Binding a strand edge and its mixed surroundings on a Streptomyces toxin

How does a small protein grip a surface where backbone groups, hydrophobic side chains and charges lie side by side? Covering the hydrophobic parts is favorable, but polar groups stripped of water need new partners. That is the problem posed by our target, a Streptomyces RelE/ParE family toxin from a type II toxin-antitoxin system.

The target sequence is: MAYRIAYASQAETARRRLPAPRRSALDKAMKSTIGTNPYGHGSVEAKPGERDYREATVPSADAIVVYYISAPDVLTITAVKLITF

The starting minibinder, of 92 residues, is: HLSPADARAEAIFEEAMRSLERLRDGGTLSPEAVRAVLAELRARLEGLSPDEIDQEEFFHHFHRLEKFVYESGVPISTEDYSEAVAKFEHPV

Predicted structure:
């Protein structure tokens, strides 16, 4: 029951700029947390009333991810913003 | 405040949504019809640069379209959706 993870172009640029160990930590965490339960793991609605538009902290990569959850049959998470510290 | 690129993107998605709504209301919304709308959407989006648009708003519009098709009961593959926005989305 795993979601594919995709990145909008600007978020992908931010992801690519991470040092390789930190990028690997981000990828692993995204797959194991948001990718298994995109409504959980402490995520909140990024905009009130929009359940499928969420924000979550990814502590292992010291990052915040804003993402959309696809329709149920598409099983895709699209990260549209990546904030790194 | 919308930039010209963001206003263009919004207009493109709104026209695609109106096309889908007309097809559904006319009883002619099919996978083939949706794929044709997605192909036209892809073609019209080619004139936009990912660097010029608000990606959050862009994917908000795309997500609305995707959900409309899902709620209409029309099966469309993940690949068809990804192809429509391939210029703007990167799988990991």
């Amino acid at each position: 029951m795993a979601y594919r993870i995709a990145y909008a172009s600007q978020a992908e640029t931010a992801r690519r700029r991470l040092p390789a160990p930190r990028r690997s930590a981000l990828d692993k965490a995204m797959k194991s947390t948001i990718g298994t339960n995109p409504y959980g793991h402490g995520s909140v609605e990024a905009k009130p009333g929009e359940r499928d538009y969420r924000e979550a902290t990814v502590p292992s990569a010291d990052a915040i991810v804003v993402y959309y959850i696809s329709a149920p049959d598409v099983l895709t998470i699209t990260a549209v913003k990546l904030i790194t510290f | 405040h919308l930039s010209p690129a963001d206003a263009r993107a919004e207009a493109i998605f709104e026209e695609a949504m109106r096309s889908l709504e007309r097809l559904r209301d006319g009883g002619t919304l099919s996978p083939e019809a949706v794929r044709a709308v997605l192909a036209e959407l892809r073609a019209r989006l080619e004139g936009l640069s990912p660097d010029e648009i608000d990606q959050e708003e862009f994917f908000h519009h795309f997500h609305r379209l995707e959900k409309f098709v899902y709620e209409s009961g029309v099966p469309i593959s993940t690949e068809d959706y990804s192809e429509a926005v391939a210029k703007f989305e990167h799988p990991v």

The binder lays its third helix across the target's strands and pairs a short terminal strand with one of them. Structures and outcomes alike are computed, not measured, with each edit's effect inferred from a model's assessment of the interface. Each mutant is made from and compared with the parent sequence, the best design so far, and edited positions always belong to the binder.

Q: What happens with H to K at position 60, in the third helix?

A: Computed binding stays about level. Lysine rests on target Y68 as histidine does, but brings a positive charge near target K47, and binder V92 loses contact with target I5. The edit is not kept.

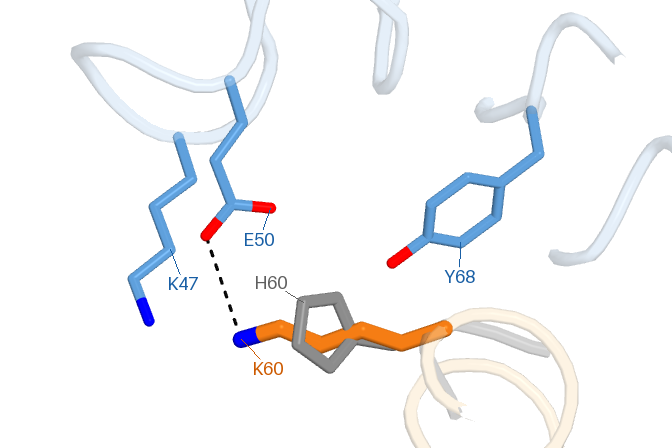
H to K at position 60, with the old side chain gray, the new one orange, and target K47, E50 and Y68 blue. These views use one predicted model apiece and draw its polar contacts as dashes; the text follows the consensus of the predictions, so the two can differ.

Q: How about E to Y at position 89, in the binder's strand?

A: Computed binding goes down, so glutamate stays. Both side chains lie against target A6 and T78, but only glutamate hydrogen-bonds to that threonine. Binder S82 also loses its bond to target R4. The ring apparently cannot make up for these polar contacts.

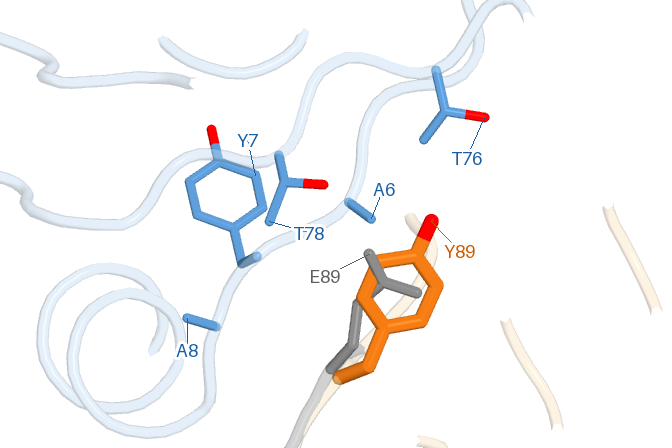
E to Y at position 89, beside target A6 and T78.

Q: What does V to E at position 92, the binder's last residue, do?

A: It sends computed binding down, and valine remains. Valine sits against target I5, Y7 and R15. Glutamate keeps the backbone bond to I5 but leaves R15 for target D27, where the two negative charges probably repel.

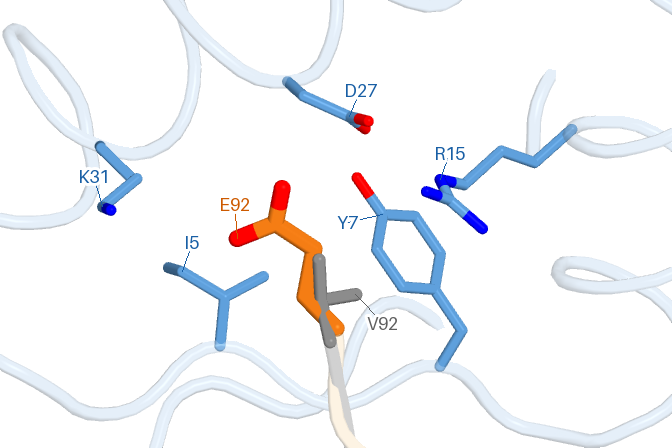
V to E at position 92, among target I5, Y7, R15 and D27.

Q: And D to L at position 51, in the loop before the third helix?

A: Computed binding hardly moves. Either residue only grazes target Q10, which may be why removing the charge matters little. Aspartate stays.

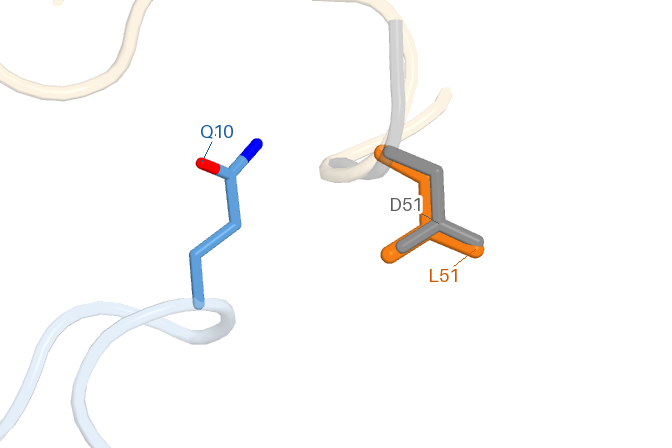
D to L at position 51, near target Q10.

Q: Back at the tail, what follows from V to K at position 92?

A: Computed binding goes down sharply, and the edit is dropped. Lysine keeps the backbone bond and the contact with target Y7, but no longer nestles against target I5 or R15, and its charge lies close to that positive arginine. With target charges of both signs nearby, an uncharged side chain seems to fit better.

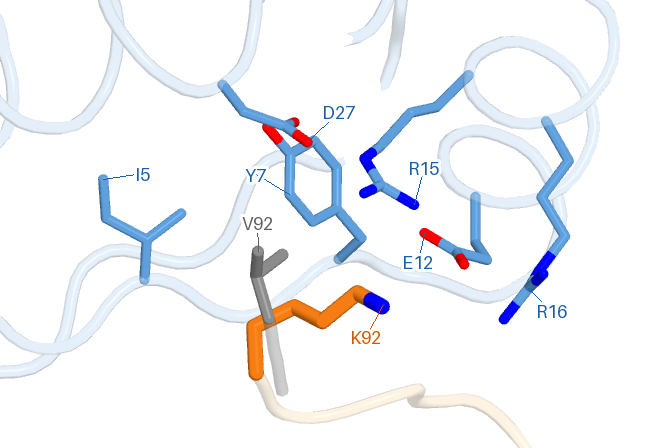
V to K at position 92, among target I5, Y7, R15 and D27.

Q: What comes of K to M at position 67, in the third helix?

A: Computed binding goes up. Lysine's salt bridge to target D52 gives way to methionine lying against target A71. Meanwhile binder H63 gains a hydrogen bond to D52, and binder E66 gains one to the backbone of A71. Exposed salt bridges compete with water, so hydrophobic contact plus these new bonds may be the better bargain. This mutant becomes the parent sequence.

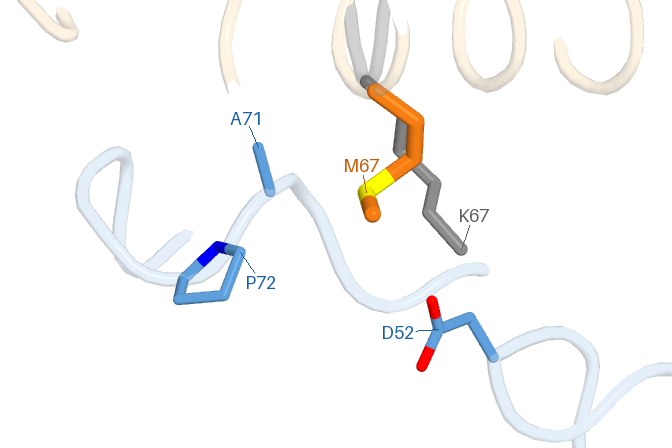
K to M at position 67, with target D52, A71 and P72.

Q: How does H to Y at position 90, in the strand, fare?

A: Down goes computed binding, so histidine is retained. Tyrosine preserves the backbone pairing with target Y7 and still touches target S9 and E12, but lacks histidine's hydrogen bond to S9. Next door, binder E89 loses its bond to target T78. These polar losses are a plausible cause.

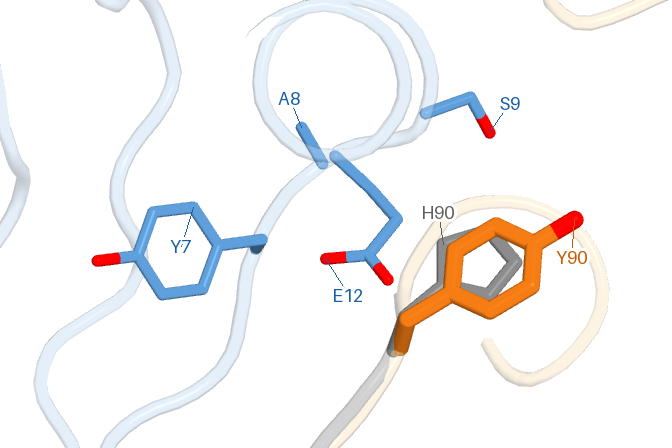
H to Y at position 90, with target Y7, S9 and E12.

Q: What would you expect from H to I at position 60?

A: Computed binding goes down a long way, and the edit is discarded. In this parent sequence histidine only brushes target E50 and Y68. Isoleucine sits against Y68, while binder Y70 loses contact with target A71. A beta-branched, nonpolar residue may suit neither the helix nor its charged surroundings, though the contacts hardly explain so large a drop.

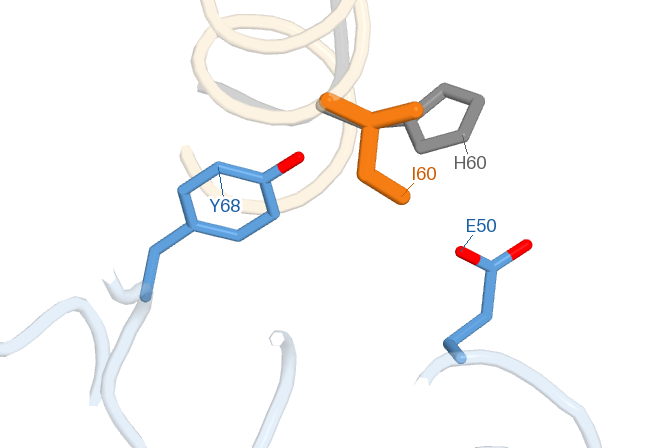
H to I at position 60, near target E50 and Y68.

Q: With binder M67 in place, what does D to L at position 51 do?

A: Again computed binding is essentially unchanged. Leucine, like aspartate, scarcely reaches target Q10, and it is not adopted.

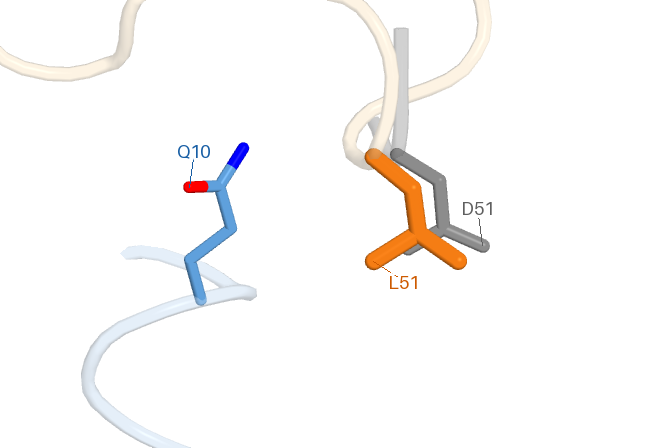
D to L at position 51, alongside target Q10.

Q: What about E to F at position 56, early in the third helix?

A: Computed binding goes down steeply, so glutamate stays. Glutamate hydrogen-bonds to target Y53 and touches target V80. Phenylalanine gives up both interactions and leans on target K47 and Y53. Binder Q55, E66 and Y70 also shed contacts, suggesting that the swap disturbs how the whole helix sits.

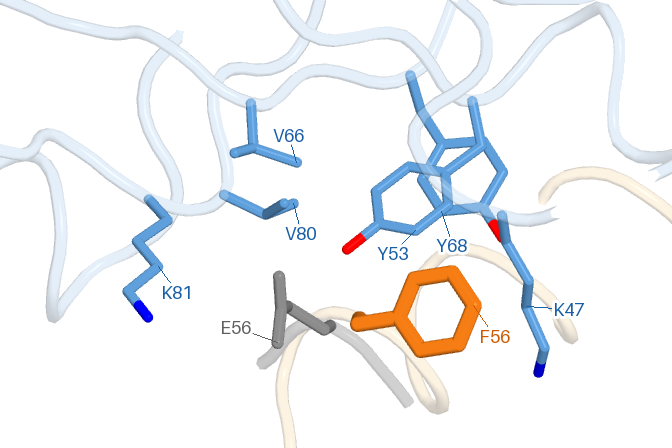
E to F at position 56, among target K47, Y53, V80 and K81.

Q: What is the effect of E to D at position 89?

A: Computed binding goes far down, and the parent sequence stands. Here glutamate forms a salt bridge with target R4, touches target A6 and hydrogen-bonds to target T78. Aspartate has the same charge but is one methylene shorter, and merely skims the surface. Together with the tyrosine mutant, this suggests a need for a carboxylate with enough reach.

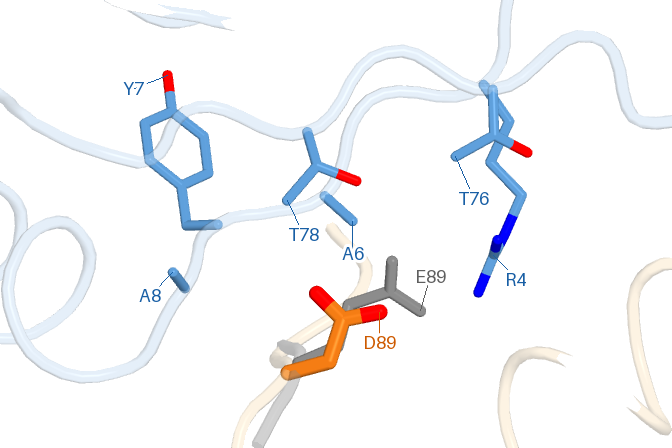
E to D at position 89, with target R4, A6 and T78.

Q: Where does M to F at position 67 lead?

A: Computed binding holds roughly steady, and methionine stays. The ring extends the contact from target A71 to target S70 and P72, without evident benefit. Either hydrophobic residue seems to serve.

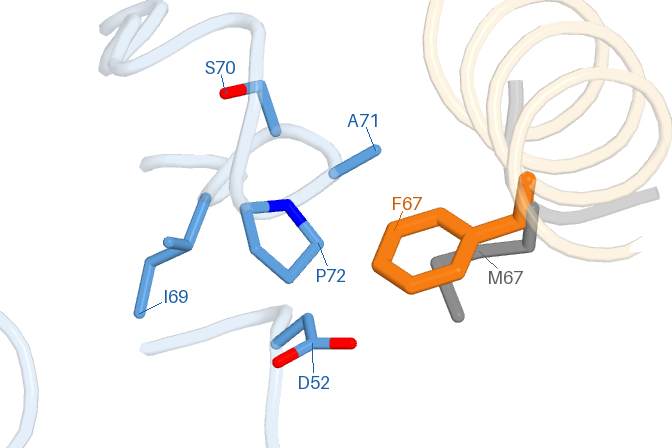
M to F at position 67, with target S70, A71 and P72.

Q: And D to E at position 51?

A: Computed binding is much the same. The longer acid still makes only glancing contact with target Q10, so this position looks peripheral. The edit is left behind.

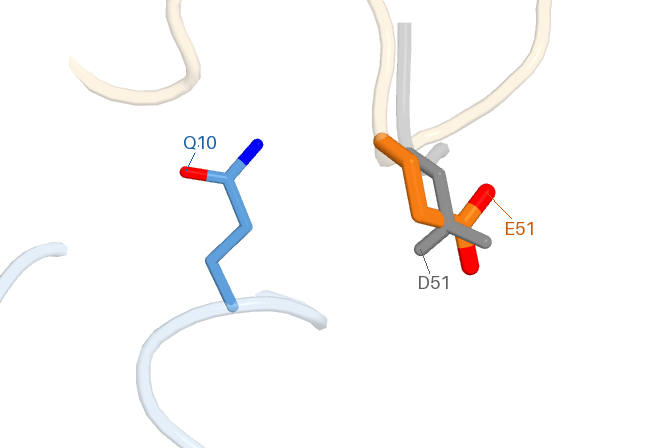
D to E at position 51, near target Q10.

Q: What happens with F to L at position 88, in the loop before the strand?

A: There is little change in computed binding, and phenylalanine remains. Both residues bond to target S9 through the backbone, with leucine adding a further backbone bond there. That reliance on the main chain may explain the tolerance.

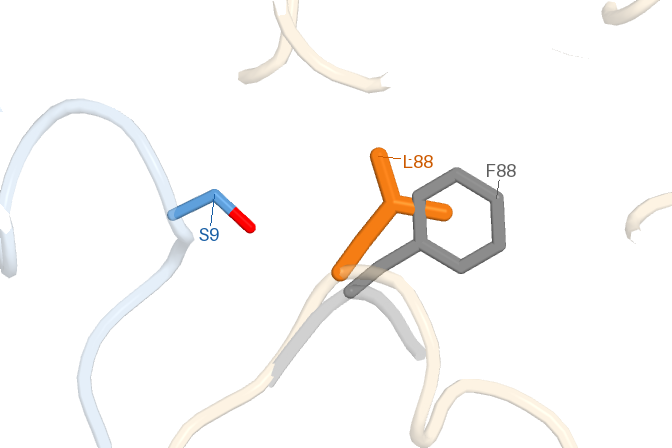
F to L at position 88, beside target S9.

Q: How does H to K at position 60 fare now that the binder carries M67?

A: Computed binding goes up, and this mutant becomes the parent sequence. Histidine lightly touches target E50 and Y68, lysine only grazes Y68, and binder P50 gains contact with target S9. The close approach to target K47 seen earlier is absent, but the contacts do not clearly explain the gain. An edit that is neutral in one background can help in another.

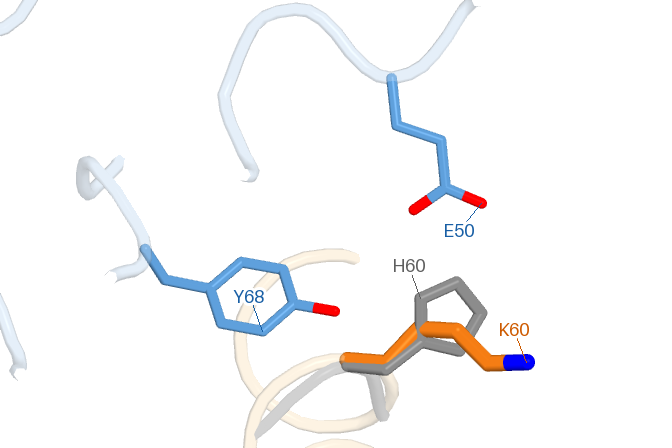
H to K at position 60, near target E50 and Y68.

Q: What does Q to D at position 55, near the start of the third helix, do?

A: Up goes computed binding, and the edit is kept. Glutamine touches target A8, S9 and Q10 and hydrogen-bonds to the S9 backbone. Aspartate touches target A8, Q10 and V80 and bonds to the backbone of target Q10 and A11. These lie at the start of a target helix, whose free amide groups suit a short carboxylate. Such capping probably outweighs binder P50's lost contacts with target S9 and Q10.

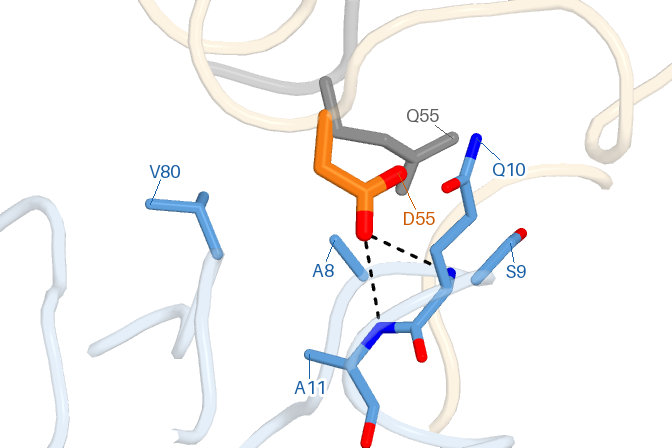
Q to D at position 55, with target A8, S9, Q10, A11 and V80.

The best design overall combines Q to D at position 55, H to K at position 60 and K to M at position 67. Its computed binding is far above that of the start, and its interface is predicted with confidence.

Its sequence is: HLSPADARAEAIFEEAMRSLERLRDGGTLSPEAVRAVLAELRARLEGLSPDEIDDEEFFKHFHRLEMFVYESGVPISTEDYSEAVAKFEHPV

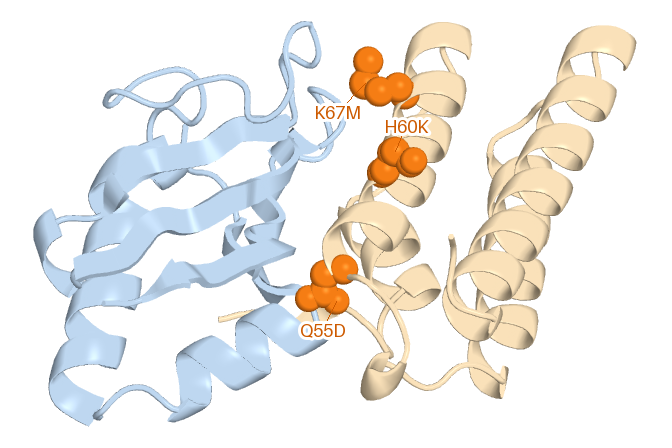
The whole final complex, with the target pale blue, the binder pale orange and the side chains that differ from the start as orange spheres.

So what does this target want? Along its strand, the predictions favor backbone pairing from binder positions 88, 90 and 92, supported by a long acid at 89, a hydrogen-bonding histidine at 90 and a compact hydrophobic residue at 92. On the binder's helix, they favor aspartate at 55 to cap the target helix, glutamate at 56 to bond with target Y53, methionine or phenylalanine at 67 against target A71, and lysine at 60, at least alongside M67. Binder F59, H63 and Y70 also line the interface, though no mutant tests them, while positions 51 and 88 tolerate the side chains tried. The predictions argue against either charge at 92, a shorter acid at 89, isoleucine at 60, and phenylalanine or tyrosine where it displaces a hydrogen bond at 56, 89 or 90.